The target is a bacterial type I restriction-modification system subunit M N-terminal domain-containing protein.

Target sequence: MLTGEIRSQVDSIWNAFWSGGIANPLEVMEQITYLLFIRRLDDAHTLEESKSLLLKIPMTSRVFPAGMNEKGRPYDDLRWSRFKNFAPSEMHTVVGEHVFPFLRTMGGDGSTYAHHMRDARFTIPTPSLLAKVVDMLDKVPMEDRDTKGDLYEYILGKIASAGQNGQFRTPRHLIQLIVDFHAEVTH

Starting minibinder: SSELIKELMEKIMELVEENDPFSPKVREMIEEFMNAEFDSSEEAIEALIQILAQLVKDMNERDLSDEDWLKYDMMLILVLRLTREMQKQ

A model of the two together, with the target as the first chain:
């Protein structure tokens, strides 16, 4: 169930994108989905780190490689847990110039993820907007799987509202379907 | 472009087939979209938004592994990108 605090955070994220020049709700949802994907990758890496420390064995599987990438940036800097604390200018550089290129190539040749993410695009135009979005997303309790789905549902509601306001044509029955779906999953 | 649209549709079908984490309903909706003849880009966009809504419903209702969540995120991205390309038509 989406709480009032989460709704307020999503509204703040939405308004931050709008004031930052990204008005297309589909683009907003796309960029948020990439950022949450990156956070999930870091959660997976953290789990493997925790297993390695608990069992006292070297990591045998790494989401983020050891060492430096081809541009001399430590792969550890590409992790959500690290870059979320960087100053906005550095965060924007790391995410745009290192994290998104990593998404396009992760898992090596023939990987399912790299193939489908080959065209990943970072379109958040300013350091302050990125930092605001990352900070807001980090405060959402994303460890709760229901909360992740509720976040996307609320963003879909914004897409439906934008259609009613003429940003793109969405038929009334589709808007009602999204509303009815939201009501069903909140109870 | 029409070439990007075809590429995105191919990637969506590949993701459905590689590791079938998606519900029968999502698969049905994707197949219907791929075989449909739309009268306008607006009609195609409506169908794609319904697929987005079903994907989100699955994420709320299904007990997905961490690997399956990554595949749902990838499918959301592909469908969102296809929807945006249809807006340009």
């Amino acid at each position: 169930m989406l709480t009032g605090e989460i709704r307020s955070q999503v509204d703040s994220i939405w308004n931050a994108f709008w004031s930052g020049g990204i008005a297309n709700p589909l683009e907003v949802m796309e960029q948020i989905t990439y950022l949450l994907f990156i956070r999930r990758l870091d959660d997976a890496h953290t789990l493997e780190e925790s297993k390695s420390l608990l069992l006292k064995i070297p990591m045998t599987s790494r989401v983020f490689p050891a060492g430096m990438n081809e541009k001399g940036r430590p792969y550890d800097d590409l992790r959500w847990s690290r870059f979320k604390n960087f100053a906005p200018s550095e965060m924007h550089t790391v995410v745009g110039e290192h994290v998104f290129p990593f998404l396009r190539t992760m898992g090596g040749d023939g990987s399912t993820y790299a193939h489908h993410m080959r065209d990943a695009r970072f379109t958040i135009p300013t350091p302050s907007l990125l930092a605001k979005v990352v900070d807001m997303l980090d405060k959402v309790p994303m460890e709760d799987r229901d909360t992740k789905g509720d976040l996307y549902e609320y963003i879909l509601g914004k897409i439906a509202s934008a259609g009613q306001n003429g940003q793109f044509r969405t038929p009334r029955h589709l808007i009602q379907l999204i509303v009815d779906f939201h009501a069903e999953v909140t109870h | 472009s029409s070439e990007l649209i075809k590429e995105l549709m191919e990637k969506i079908m590949e993701l459905v087939e590689e590791n079938d984490p998606f519900s029968p309903k999502v698969r049905e909706m994707i197949e219907e979209f791929m075989n449909a003849e739309f009268d306008s880009s607006e009609e195609a966009i409506e169908a794609l938004i319904q697929i987005l809504a079903q994907l989100v419903k699955d994420m709320n209702e299904r007990d997905l592994s961490d690997e399956d969540w990554l595949k749902y995120d990838m499918m959301l991205i592909l469908v969102l990108r296809l929807t945006r390309e249809m807006q340009k038509q």

All structures and changes in binding described here come from computation, not from measurement.

## Mutant 1: Q50D and K57L

If tested, Q50D with K57L should come out about level with the starting design. On binder helix 3, Q50 rests against target L174, whereas D50 hydrogen-bonds to target H173. L57 keeps the lysine's contact with target F181. The starting design stays.

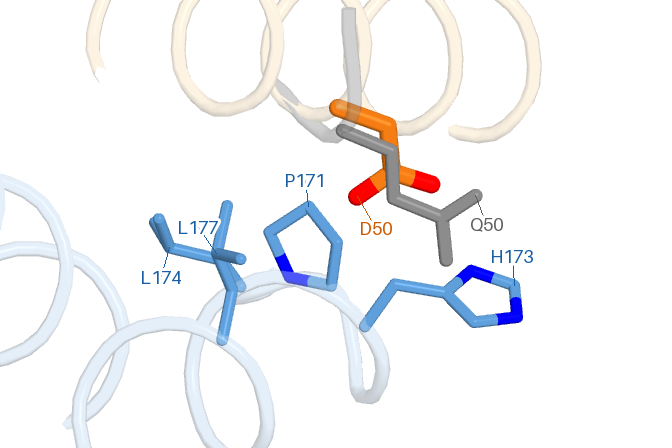
Q50D near target H173 and L174, with the old side chain gray, the new one orange and target residues blue. Each close-up shows one of several predicted models, with close polar atoms joined by dashes; the text counts only contacts that most of the models share.

## Mutant 2: E14P and L52R

The E14P, L52R mutant is expected to bind far less tightly than the starting design. No reliable complex is predicted. E14 on helix 1 normally hydrogen-bonds to target H115, and L52 on helix 3 grazes target L26 and L156. Proline may disrupt the helix, and arginine brings charge into greasy surroundings, so either could be responsible.

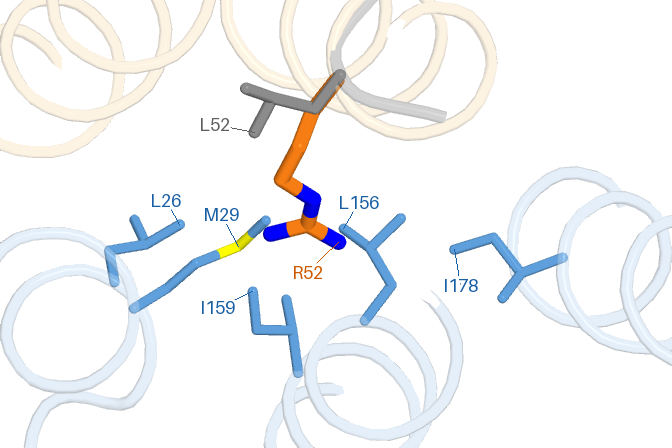
L52R laid onto the earlier pose, near target L26, M29 and L156.

## Mutant 3: E46Q and D73E

Introducing E46Q and D73E lowers predicted affinity. On helix 3, Q46 keeps contact with target L174 but leaves P171. On helix 4, D73 touches target T33 and F37 and forms a salt bridge with R40. The longer E73 gives these up, keeping its hydrogen bond to target Y152. The lost bridge may matter, but neither replacement is isolated.

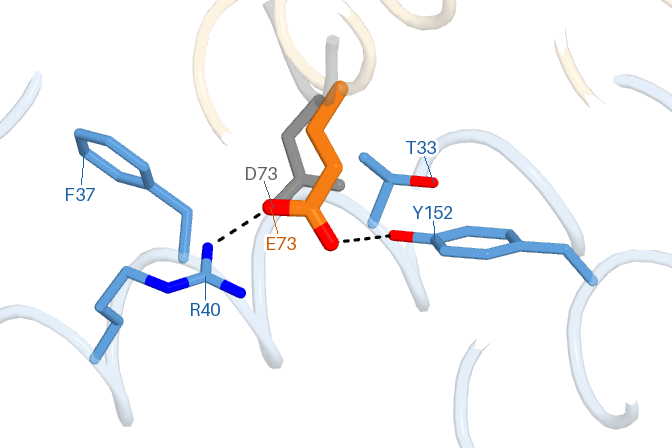
D73E among target T33, F37, R40 and Y152.

## Mutant 4: K11F and L76M

According to the model, K11F with L76M increases binding. On helix 1, K11 forms a salt bridge with target D119. F11 instead lies against target H115 and H116, with a backbone hydrogen bond to H116, while binder E7 gains a bridge to target R118. On helix 4, M76 keeps target Y152 but leaves T33.

An aromatic ring plausibly suits the histidines better than a flexible lysine, though methionine may contribute. This pair becomes the best design so far.

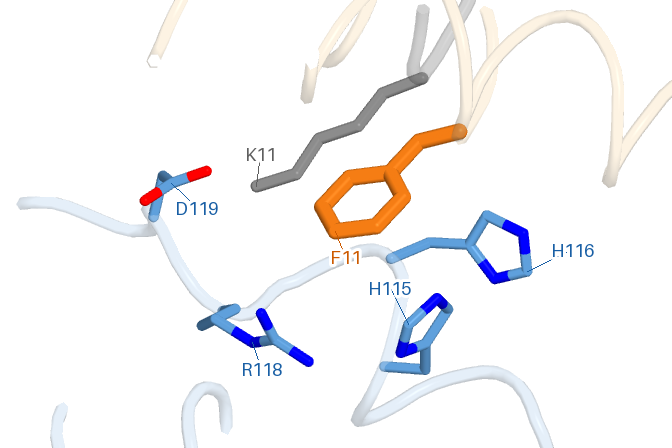
K11F beside target H115, H116, R118 and D119.

## Mutant 5: N60K and D73E

Consider N60K with D73E. Predicted binding is about that of the best design so far. On helix 3, K60 keeps the contact with target G149 and adds salt bridges to D150 and E153. E73 loses target F37 and K148 and gains Y152, but this time retains the R40 bridge. Gains and losses may cancel, and neither replacement is kept.

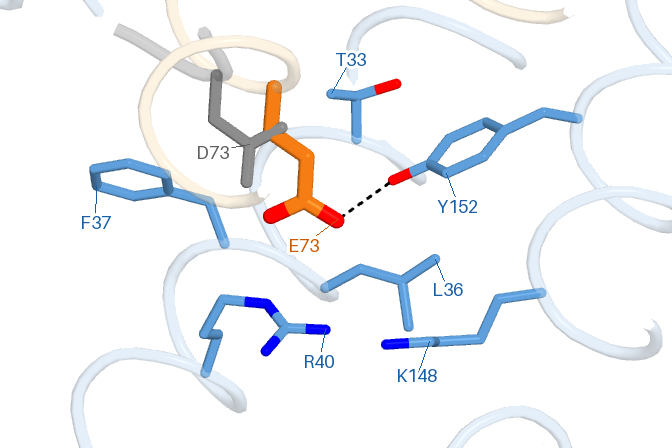
D73E near target F37, R40, K148 and Y152.

## Mutant 6: K57M and D63Y

The K57M, D63Y mutant behaves in the model as a weaker binder. M57 and loop residue Y63 settle against target F181 and R145 respectively, which their predecessors only brush. Meanwhile binder helix 1 loses contacts, including that of F11 with target H115. The local gains do not explain the decline, though the distant losses might.

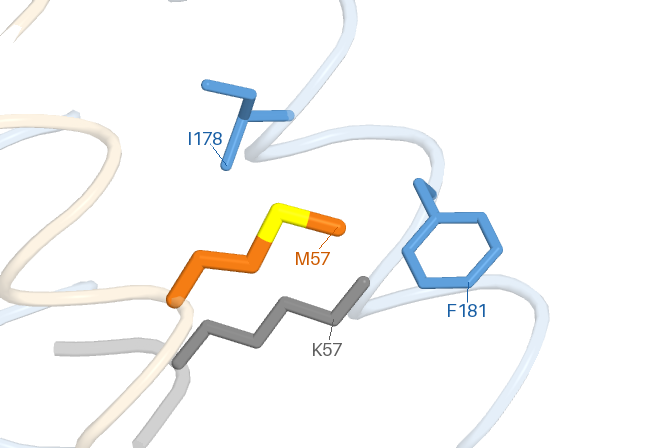
K57M beside target I178 and F181.

## Mutant 7: K57Q and R81D

If tested, K57Q with R81D should fall far behind the best design so far. Position 57 merely trades a faint contact with target F181 for one with V185. On helix 4, R81 lies against target E30 and R121 and hydrogen-bonds to the D119 backbone. D81 loses all this and puts negative charge near E30, making it the likelier cause.

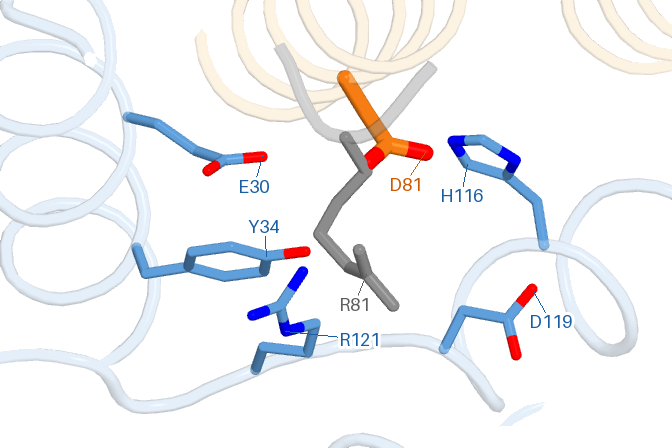
R81D among target E30, D119 and R121.

## Mutant 8: W69F and R84I

The W69F, R84I mutant is predicted to bind more tightly than the best design so far. Both positions lie on helix 4. F69 keeps the tryptophan's contacts with target R40, R145 and K148. I84 gives up contact with target N24 and a salt bridge to E27, but lies against L26, E27 and E30 and no longer places positive charge near R121.

Less repulsion and compact nonpolar packing may outweigh the lost bridge, although the credit cannot be divided between the replacements. Both join F11 and M76 in the new best design so far.

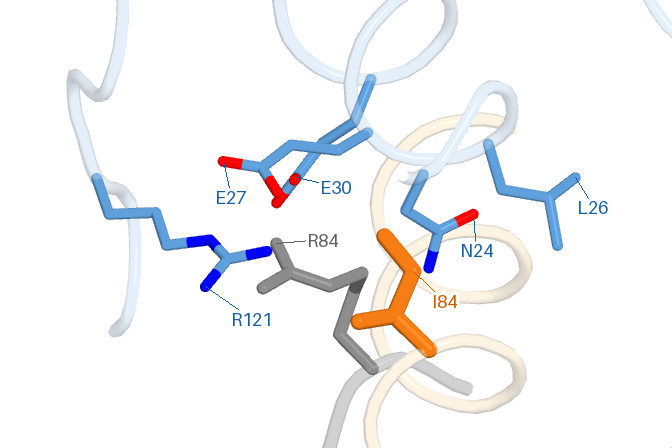
R84I near target L26, E27, E30 and R121.

## Mutant 9: K71E and I77V

Introducing K71E and I77V into helix 4 leaves predicted affinity about unchanged. K71 has no lasting target contact, and E71 only skims target Y113. V77 reaches target T33, Y34 and M117 just as isoleucine does, suggesting that a slightly smaller branched side chain suffices. Neither is carried forward.

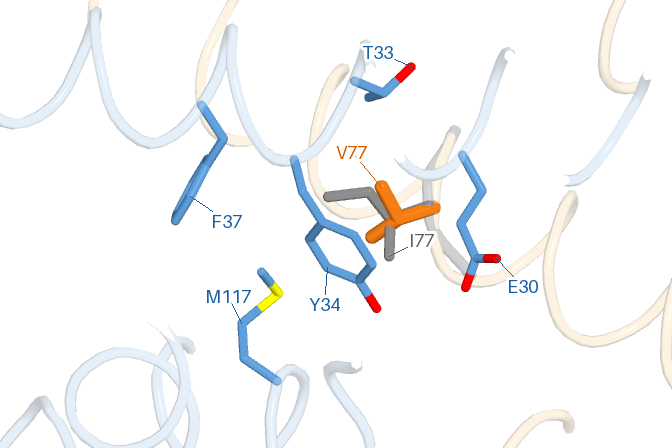
I77V against target T33, Y34 and M117.

## Mutant 10: L64Q and L78D

According to the model, L64Q with L78D decreases binding. In the binder's loop, Q64 lacks the backbone hydrogen bond that L64 makes to target R145. On helix 4, D78 keeps contact with target H116 and adds a hydrogen bond. Binder R81 swaps its bond to the target D119 backbone for a salt bridge. The new polar contacts may not repay the cost of partly burying an aspartate, or of disturbing the loop.

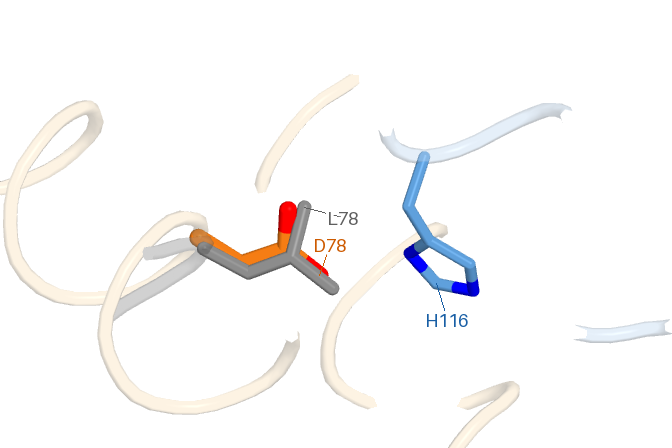
L78D beside target H116.

## Mutant 11: L70G and R81Y

Take L70G with R81Y. Predicted binding is far worse. The model finds no convincing arrangement, so only the old contacts can guide us. L70 on helix 4 nestles against target F37, R40 and L41; glycine removes that side chain and tends to loosen helices. Tyrosine removes the arginine that bonds to the target D119 backbone. Either loss could be costly.

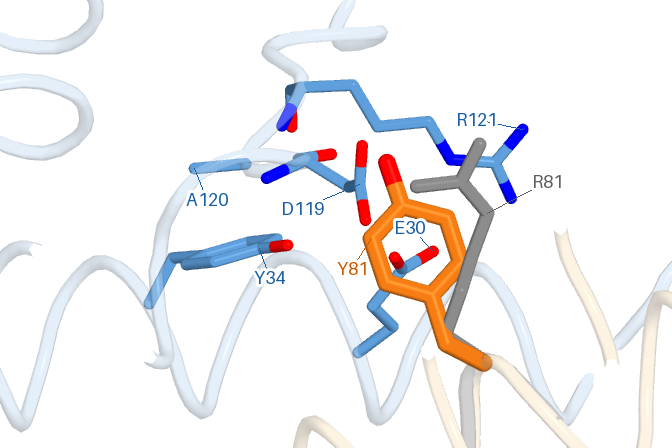
R81Y laid onto the earlier pose, near target E30, D119 and R121.

## Mutant 12: D73Y and I77W

The D73Y, I77W mutant is predicted to be a much poorer binder. Y73 touches target T33, F37 and R40 but loses the R40 salt bridge, while W77 adds target F37 to the isoleucine's contacts. Binder L70 loses target R40, and binder M74 loses F37. Large rings a helical turn apart probably crowd out their neighbours.

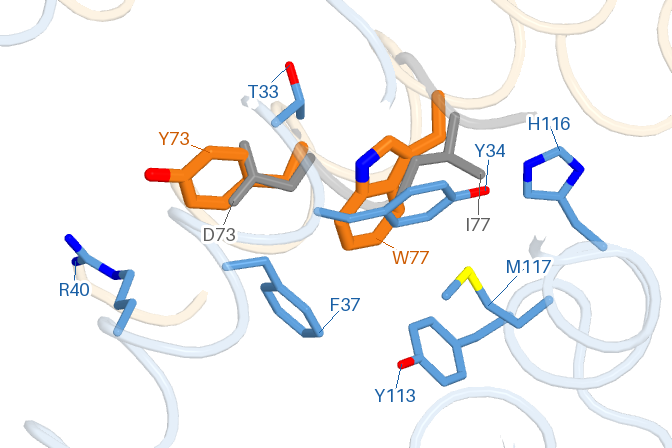
I77W and D73Y among target T33, Y34, F37, R40 and M117.

## Mutant 13: L64A and Q87E

If tested, L64A with Q87E should come out far behind the best design so far. A64 loses the backbone bond to target R145. Near the end of helix 4, E87 keeps the hydrogen bond to target N24 and also touches Q167. The binder shifts on the target, and its F11 leaves target H115. Leucine may help position the loop, though the new charge could also drive the shift.

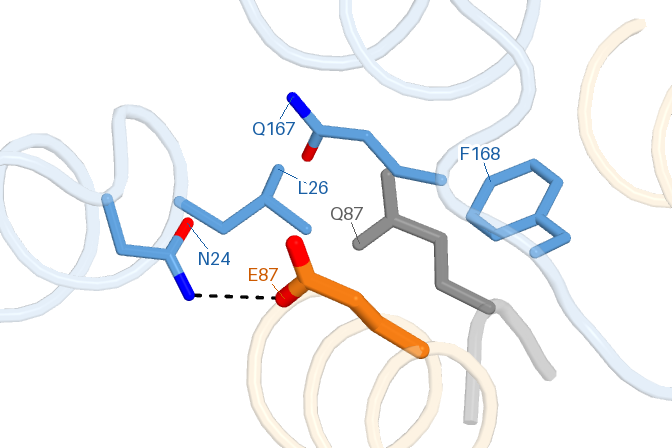
Q87E near target N24 and Q167, with the old binder laid onto the new pose.

## Mutant 14: E42Y and E61N

The E42Y, E61N mutant is expected to bind about as tightly as the best design so far. Neither helix 3 position holds a persistent target contact before or after, which probably explains the indifference. Neither replacement is kept.

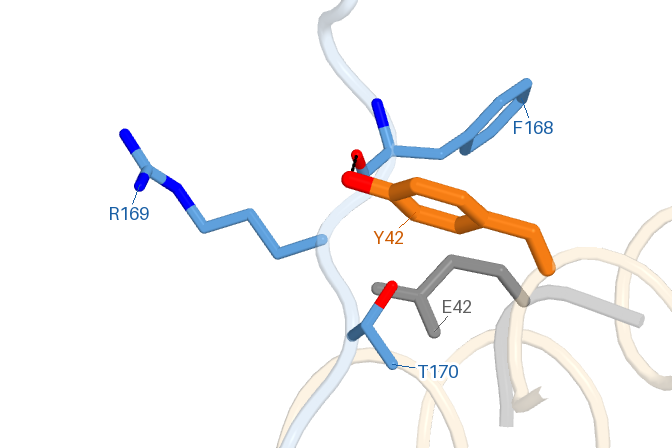
E42Y near target F168, R169 and T170, with the old binder laid onto the new pose.

## Mutant 15: L64Y and R81Y

Introducing L64Y and R81Y sharply lowers predicted affinity. Y64 only grazes target R145, without the backbone bond. Y81 rests on target D119 and R121 but lacks the arginine's hydrogen bond, and binder F11 and E14 lose their hold on target H115. Every mutant altering 64 or 81 is predicted to bind worse, which suggests that both matter, although neither is ever changed alone.

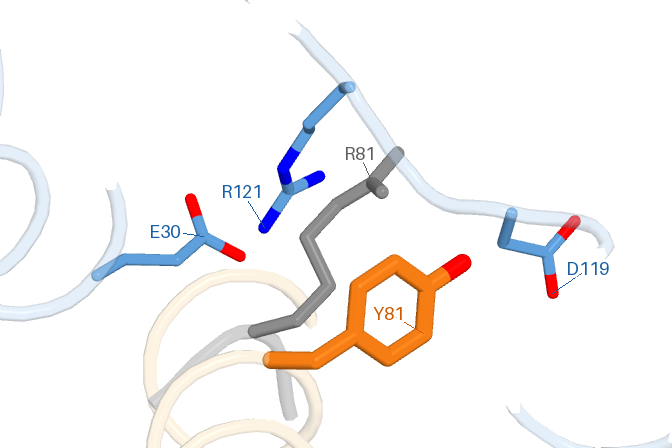
R81Y beside target E30, D119 and R121.

## What the target wants

The best design overall is mutant 8, carrying K11F, W69F, L76M and R84I. It is predicted to bind better than the starting design, with a confidently modelled interface.

Final sequence: SSELIKELMEFIMELVEENDPFSPKVREMIEEFMNAEFDSSEEAIEALIQILAQLVKDMNERDLSDEDFLKYDMMMILVLRLTIEMQKQ

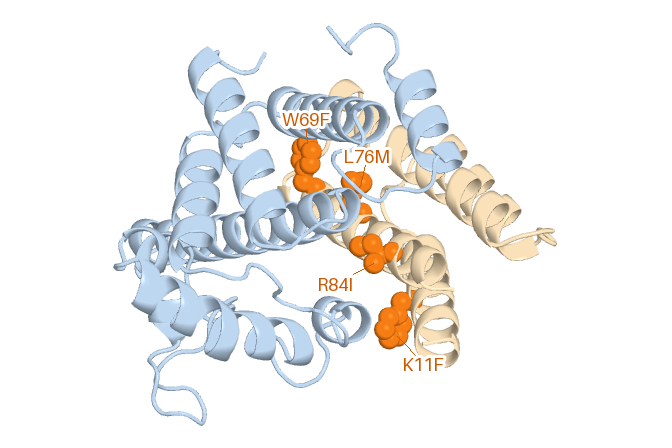
The final complex, with the target pale blue, the binder pale orange and side chains that differ from the start as orange spheres.

Binder helix 4 carries most of the interface, and the predictions favor a largely nonpolar face there. L70 and M74 cover target F37, isoleucine or valine at 77 meets T33, Y34 and M117, and L80 and I84 lie over L26 and E30. F69 rests against target R40, R145 and K148, while binder V56, M59 and M76 meet target Y152. On helix 1, the predictions favor an aromatic residue at 11 against target H115 and H116, with E14 supplying a hydrogen bond.

They also favor keeping an acid at 73 that reaches target R40, arginine at 81 for the target D119 backbone, and leucine at 64 beside target R145. Positions 42, 61 and 71 appear tolerant. Since all replacements come in pairs, the cautions are inferences: avoid proline or glycine in the contacting helices, charge at 52 or 78, and large rings together at 73 and 77.